Editing a nanobody against a bacterial cyclic nucleotide-binding domain-containing protein

The target, a bacterial cyclic nucleotide-binding domain-containing protein: MADLKTREVKKDEILIHAGEADNDLYRVESGKFLAFHVTGSRIDPIKVCEPGKFLGTLRFFLDIKRVLYFVALEDSTVTIIPGDQMKEQFPPWLANIGKSLSAKILDNIKLITNVGVKRKGELMSPLSIEEQRHFFGLIKKD

The starting nanobody binder, numbered sequentially along its chain, as is the target: EVQLVESGGGVVQPGGSLRLSCVASRIISSLIFTAWYRQTPGNQRDWLATILEDDDTFYADSVKGRFTVSRDNAKNTVYLQMNSLRPEDTALYYCRDEIGGYWGQGTLVTVSS

All structures and effects on binding here are computed predictions, with no laboratory measurement behind them.

Q: The binder's F33, in CDR1, rests against the target's Q132, while G101, in CDR3, grazes the target's R42. Is F33->L + G101->S a neutral change as far as binding goes?

A: No, it is predicted to be detrimental, so we keep the starting design. The variant has no reliable placement on the target. Leucine may cover less surface than the ring, or serine may restrict the loop, but we cannot separate the two.

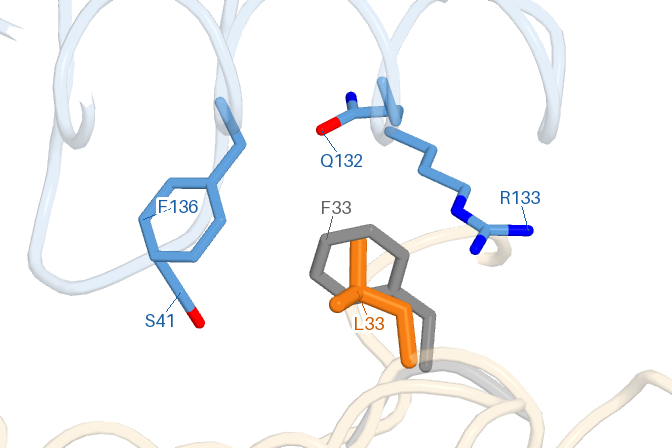
F33->L near the target's S41, Q132, R133 and F136, with the old side chain gray, the new one orange and target residues blue. Only one of the repeated predictions is pictured each time, with dashes for its possible hydrogen bonds; the discussion ignores those that don't recur across predictions.

Q: In the binder's CDR2, L52 lies against the target's R133, which D56 only brushes. Is L52->F + D56->Q worth making?

A: Probably, yes. A gain in binding is predicted, and this becomes the best design so far. F52 spans the target's Q132, R133 and F136, and Q56 settles against R133. The binder's W47 also reaches F136, although its I99 leaves Q132. A broad ring plausibly covers this helix face better than leucine, but either edit could supply the gain.

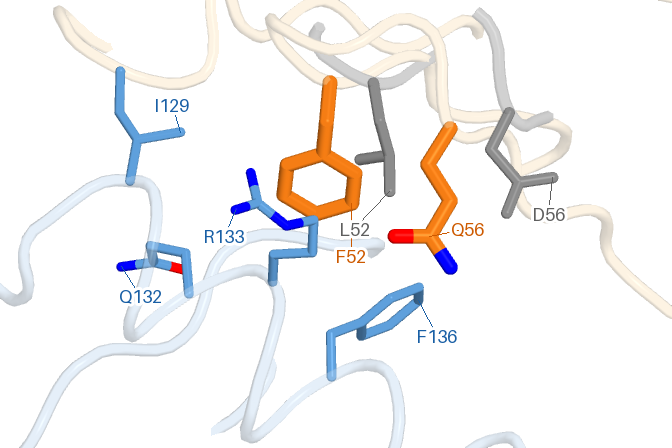
L52->F + D56->Q beside the target's I129, Q132, R133 and F136.

Q: The binder's E98, in CDR3, hydrogen-bonds to the target's S41 and, through its own backbone, to R42. Is E98->Q likely to hurt the interaction?

A: Yes, predicted binding falls, and we keep E98. No dependable pose emerges. Glutamine is nearly the same size but neutral, which suggests that the carboxylate matters, perhaps as a hydrogen-bond acceptor beside the positively charged R42.

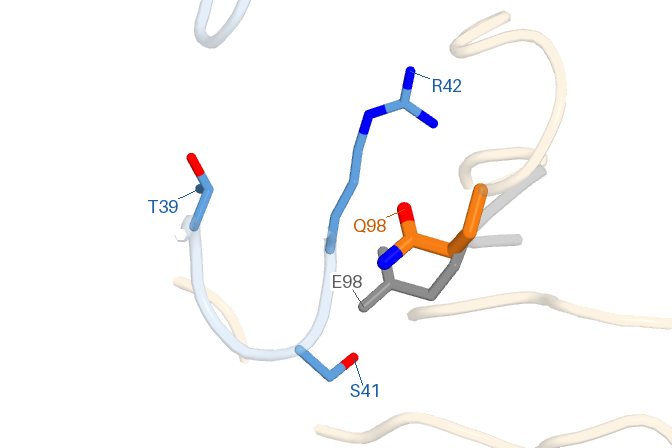
E98->Q with the target's T39, S41 and R42.

Q: The binder's E53, in CDR2, touches the target's I129 and forms a salt bridge with R133. Is it true that E53->L would leave binding unaffected?

A: No, binding is expected to drop, so the edit is discarded. The variant's position on the target is uncertain. Leucine might suit I129, but it cannot pair with arginine, and the missing charge is the likely cost.

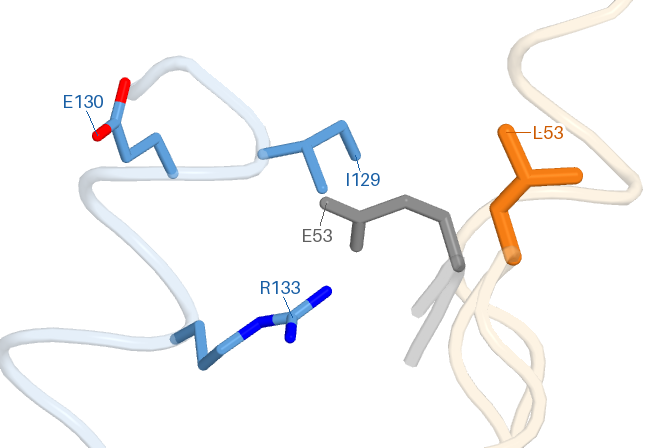
E53->L near the target's I129, E130 and R133.

Q: Take the same E53, with its contact to the target's I129 and its bridge to R133. Is E53->D neutral for binding?

A: No, it is predicted to be beneficial, and D53 joins the best design so far. Aspartate keeps both interactions, so the contacts alone do not explain the gain. A shorter side chain may give up less freedom when it forms the bridge.

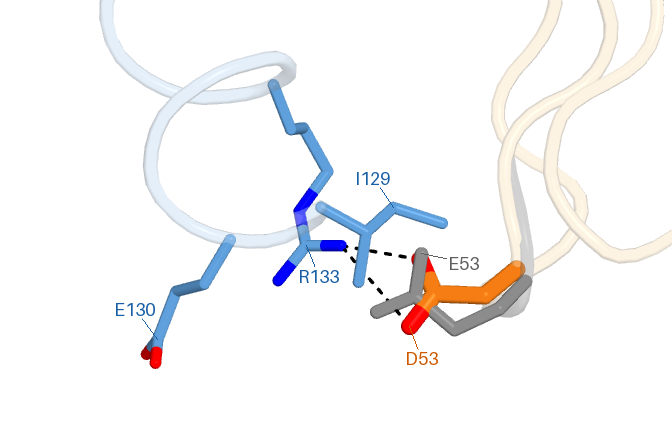
E53->D near the target's I129, E130 and R133.

Q: The binder's D54, in CDR2, lies against the target's R133 and forms a salt bridge with it. In CDR3, the backbone of I99 hydrogen-bonds to the target's R42. Is D54->E + I99->P worth a try?

A: Probably not; binding is predicted to fall, and neither edit stays. Neither new residue holds a lasting contact. The binder's D53 also loses I129 and its bridge to R133, though Q56 gains a hydrogen bond to that arginine. Proline has no backbone NH to donate, and glutamate may be too long here; either could be responsible.

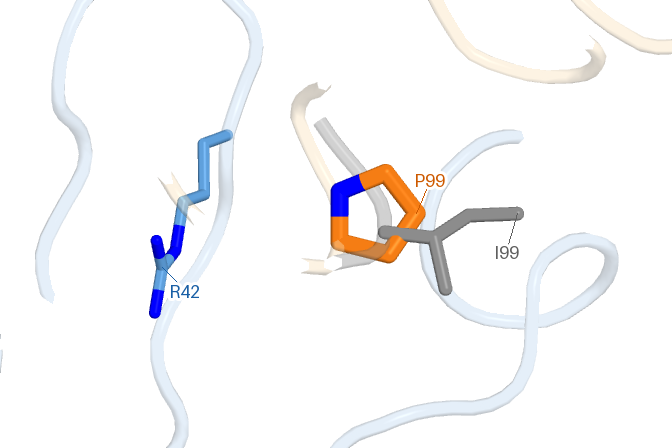
I99->P beside the target's R42.

Q: The binder's I32, in CDR1, sits against the target's I129, and I99 has its backbone bond to the target's R42. Would I32->S + I99->L hurt the interaction?

A: No, it is predicted to help, and both edits enter the best design so far. S32 only skims I129, while L99 now leans on it and keeps the bond to R42. The binder's E98 adds a hydrogen bond to the R42 backbone. The loops may fit together better, though neither edit earns the credit alone.

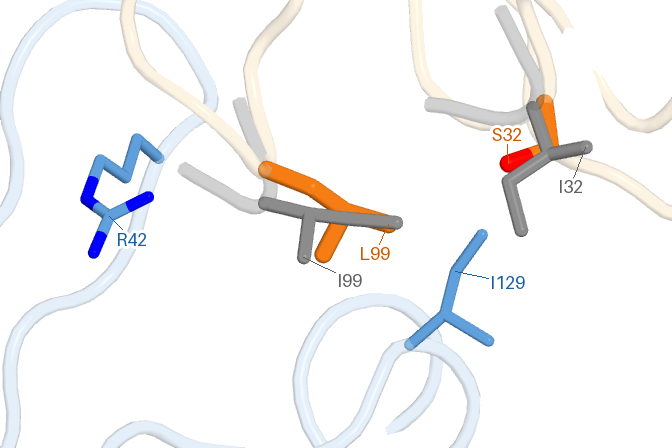
I32->S + I99->L with the target's R42 and I129.

Q: The binder's A35, in CDR1, lightly touches the target's S41, and L99 contacts both R42 and I129. Is it true that A35->T + L99->Y would leave binding as it is?

A: No, predicted binding drops sharply, and we set the variant aside. It cannot be placed with confidence. Both edits add bulk, so crowding at either position is a reasonable guess.

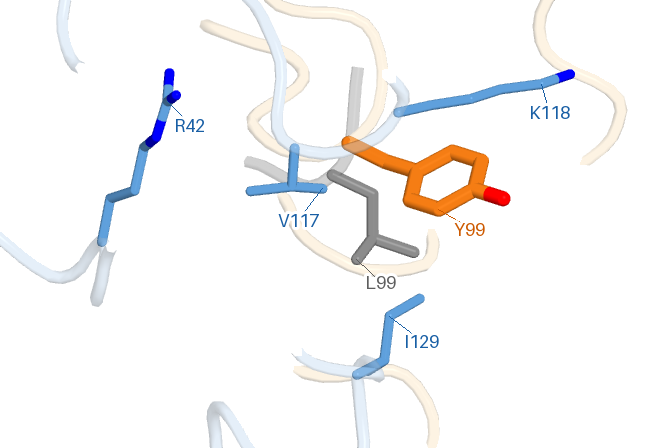
L99->Y among the target's R42, V117, K118 and I129.

Q: The binder's F58, in CDR2, covers the target's F136, G137 and K140. R96, in CDR3, now only grazes the target's T39 and R42. Is F58->I + R96->A a neutral change?

A: No, it is predicted to be highly detrimental, and we keep neither edit. No convincing complex forms in the prediction. Branched isoleucine may fail to replace a flat ring against the helix, but removing most of R96 could also unsettle the binder's own loop.

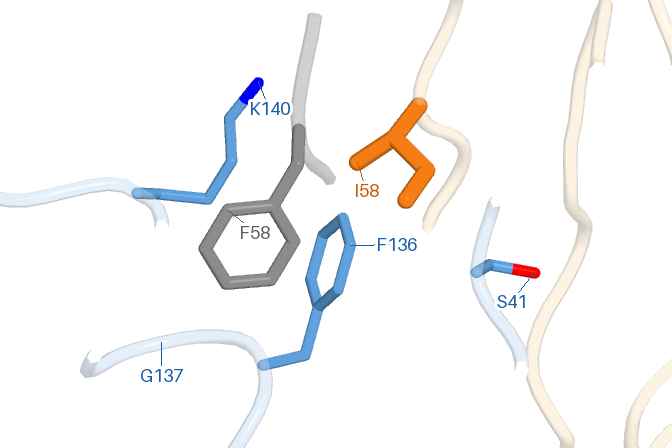
F58->I near the target's S41, F136, G137 and K140.

Q: The binder's S32 skims the target's I129, while D53 touches I129 and bridges to R133. Is S32->N + D53->L worth it?

A: Probably not; a large loss of binding is predicted, so both are dropped. N32 still just brushes I129, and L53 has no stable contact. Leucine at 53 is also unfavorable on its own, which points toward the lost salt bridge, although N32 may contribute.

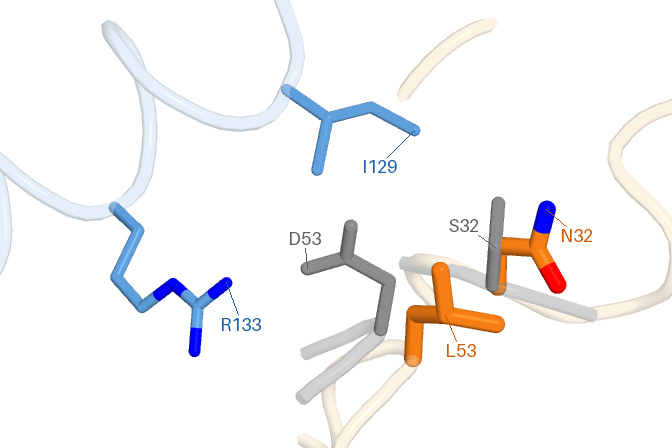
S32->N + D53->L with the target's I129 and R133.

Q: The binder's L99 bonds through its backbone to the target's R42 and rests on I129. Is L99->D likely to hurt?

A: No, the predicted interaction stays about the same, and we keep L99. Aspartate preserves both contacts, though the binder's F33 loses touch with the target's S41. Such different side chains faring alike suggests that the backbone bond matters more here than a hydrophobic side chain.

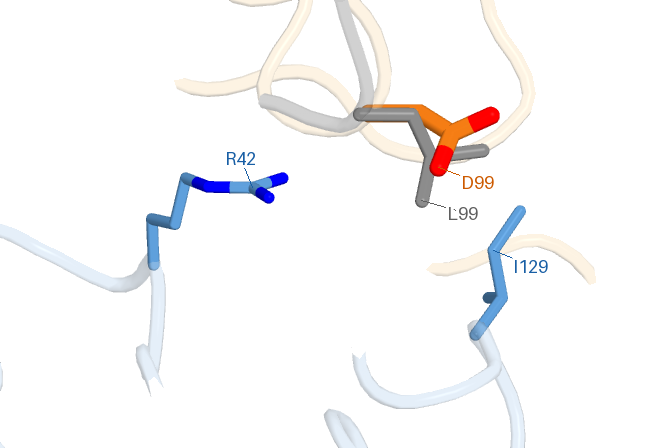
L99->D beside the target's R42 and I129.

Q: Again the binder's S32 is at the edge of the target's I129, and L99 meets R42 and I129. Is it true that S32->M + L99->N would leave binding unaffected?

A: Yes, predicted binding is essentially unaffected, and the best design so far stands. M32 makes only glancing contact with I129, and N99 keeps leucine's interactions. Both positions appear to allow some variety.

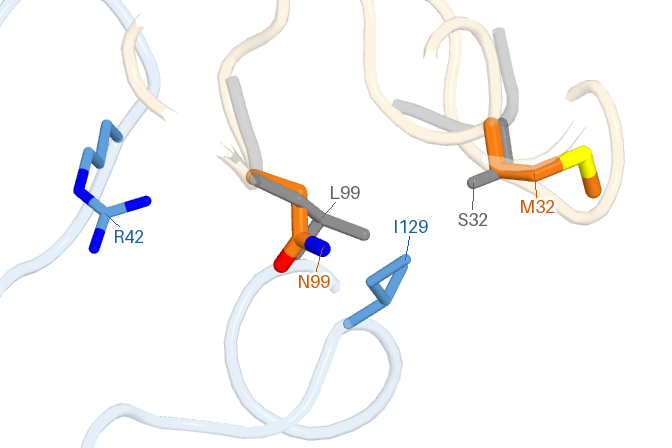
S32->M + L99->N with the target's R42 and I129.

Q: The binder's G100, in CDR3, has no lasting contact with the target. Is G100->A neutral as far as binding goes?

A: Yes, it is predicted to be neutral, and glycine stays. Alanine just grazes the target's R42, so its methyl group seems neither to obstruct nor to add much.

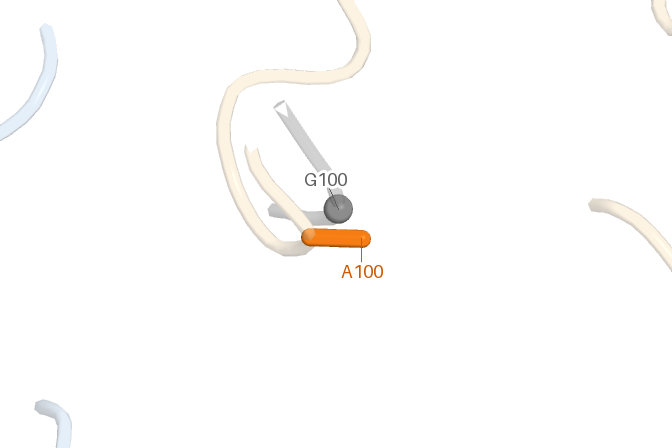
G100->A, with no target residue near enough to be drawn.

Q: The binder's D54 lies against the target's R133 in a salt bridge, while G100 makes no regular contact. Is D54->W + G100->Y worth making?

A: Probably not; binding is predicted to fall steeply, and we discard the pair. The variant has no trustworthy pose. Tryptophan removes a charge partner for R133, and either large ring could distort its loop, so the cause remains open.

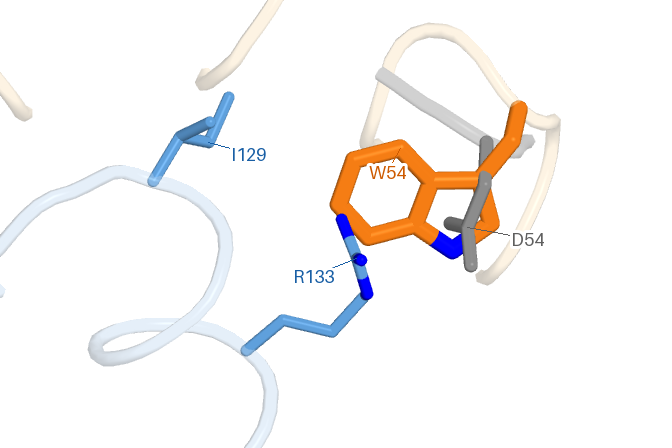
D54->W near the target's I129 and R133, with the variant laid onto the earlier design's pose.

Q: The binder's F52 spans the target's Q132, R133 and F136, and D53 meets I129 and bridges to R133. Would F52->L + D53->E hurt the interaction?

A: Yes, it is predicted to hurt a great deal, so F52 and D53 remain. L52 only brushes R133, and E53 keeps I129 but lacks the bridge. Other binder contacts loosen: W47 with the target's F136, D54 with R133, and F58 with G137. New contacts from the binder's R96 to R42 and L99 to Q132 apparently cannot compensate. Restoring these two starting residues together seems to weaken the hold along the helix.

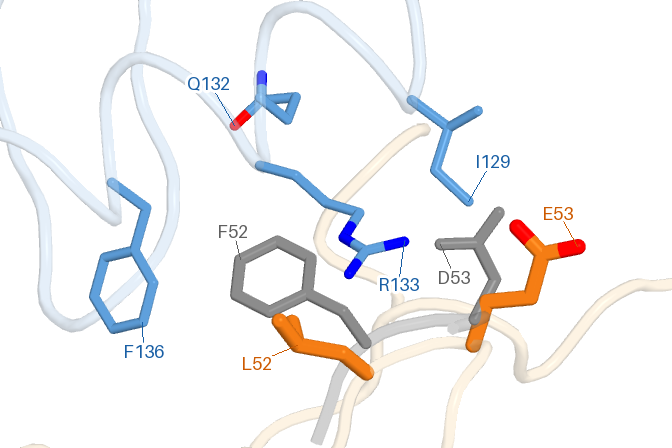
F52->L + D53->E beside the target's I129, Q132, R133 and F136.

Q: The binder's F58 lies over the target's F136, G137 and K140, and R96 lightly touches T39 and R42. Is it true that F58->Y + R96->K would leave binding unchanged?

A: No, binding is expected to rise, and this becomes the best design so far. Y58 covers the same residues, K96 has no persistent target contact, and the binder's E98 loses its hydrogen bond to the R42 backbone. These contacts do not account for the gain. The edits retain a ring and a positive charge, and either might be the helpful one.

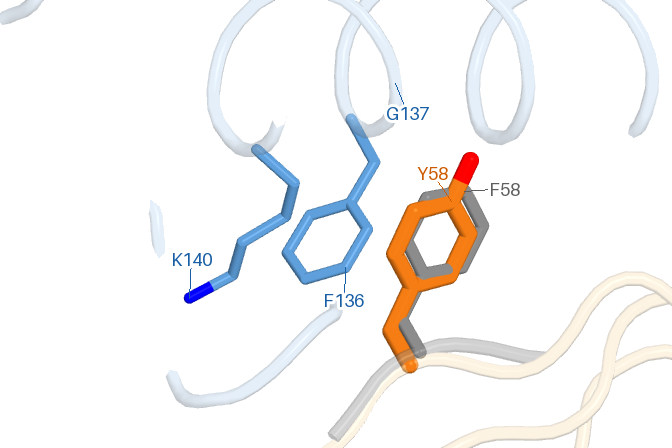
F58->Y with the target's F136, G137 and K140.

Q: The binder's E98 hydrogen-bonds to the side chain and backbone of the target's S41, and both rests against R42 and bonds to it through its own backbone. Y102, in CDR3, has no steady partner on the target. Is E98->P + Y102->Q a neutral change?

A: No, the predicted loss is large, and neither edit is kept. The binding pose becomes uncertain. Proline removes both the carboxylate and the backbone NH, a likely cause given the result with glutamine at 98, though Y102 may also support the loop.

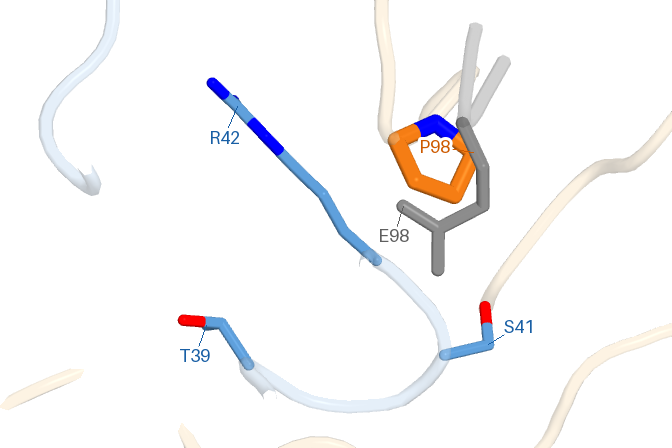
E98->P near the target's T39, S41 and R42.

Q: The binder's D54 sits against the target's R133 and pairs with its charge. Is D54->P worth it?

A: Probably not; binding is predicted to fall sharply, and D54 stays. No reliable pose is found. Proline both removes the acid and constrains the backbone, so the loss could reflect charge, loop shape or both.

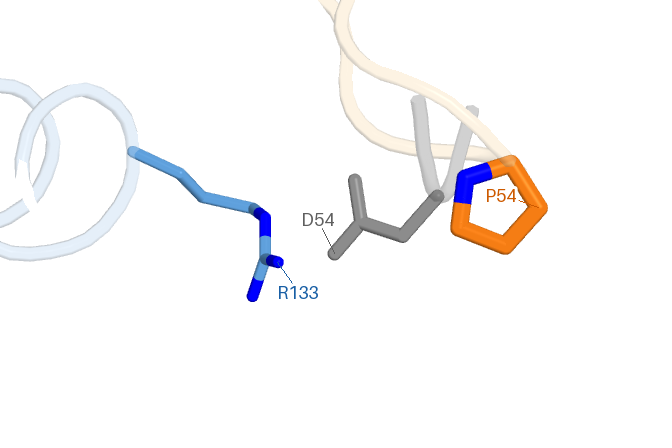
D54->P beside the target's R133, with the variant laid onto the earlier design's pose.

The best design overall carries I32->S + L52->F + E53->D + D56->Q + F58->Y + R96->K + I99->L. It is predicted to bind far better than the start, with a confidently modelled interface.

Its sequence is: EVQLVESGGGVVQPGGSLRLSCVASRIISSLSFTAWYRQTPGNQRDWLATIFDDDQTYYADSVKGRFTVSRDNAKNTVYLQMNSLRPEDTALYYCKDELGGYWGQGTLVTVSS

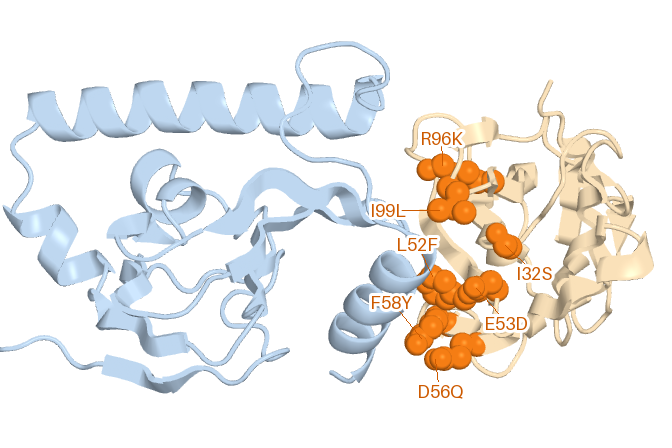
The whole final complex, with the target pale blue, the binder pale orange and side chains that differ from the start shown as orange spheres.

Along the target's helix from I129 to K140, the predictions favor short acids and aromatic rings. The binder's D53 and D54 both pair with the target's R133, even though D53 lies near the like-charged E130. The binder's F33 meets Q132, F52 covers Q132, R133 and F136, and Y58 covers F136, G137 and K140. The case for these rings rests on paired edits and is therefore less certain.

At the target's T39 to R42 stretch, the predictions favor hydrogen bonding: an acidic E98 on the binder for S41 and R42, and a backbone bond from position 99, where leucine, aspartate and asparagine all serve. The binder's Y37 and T50 bond to T39 and S41, and W47 touches both target regions, but none of these three is varied here.

The predictions disfavor removing the charge at binder positions 53, 54 or 98. With less certainty, because other edits come along, they also disfavor proline at 98 or 99, large rings at 54, 99 or 100, and aliphatic replacements for the rings at 33, 52 and 58.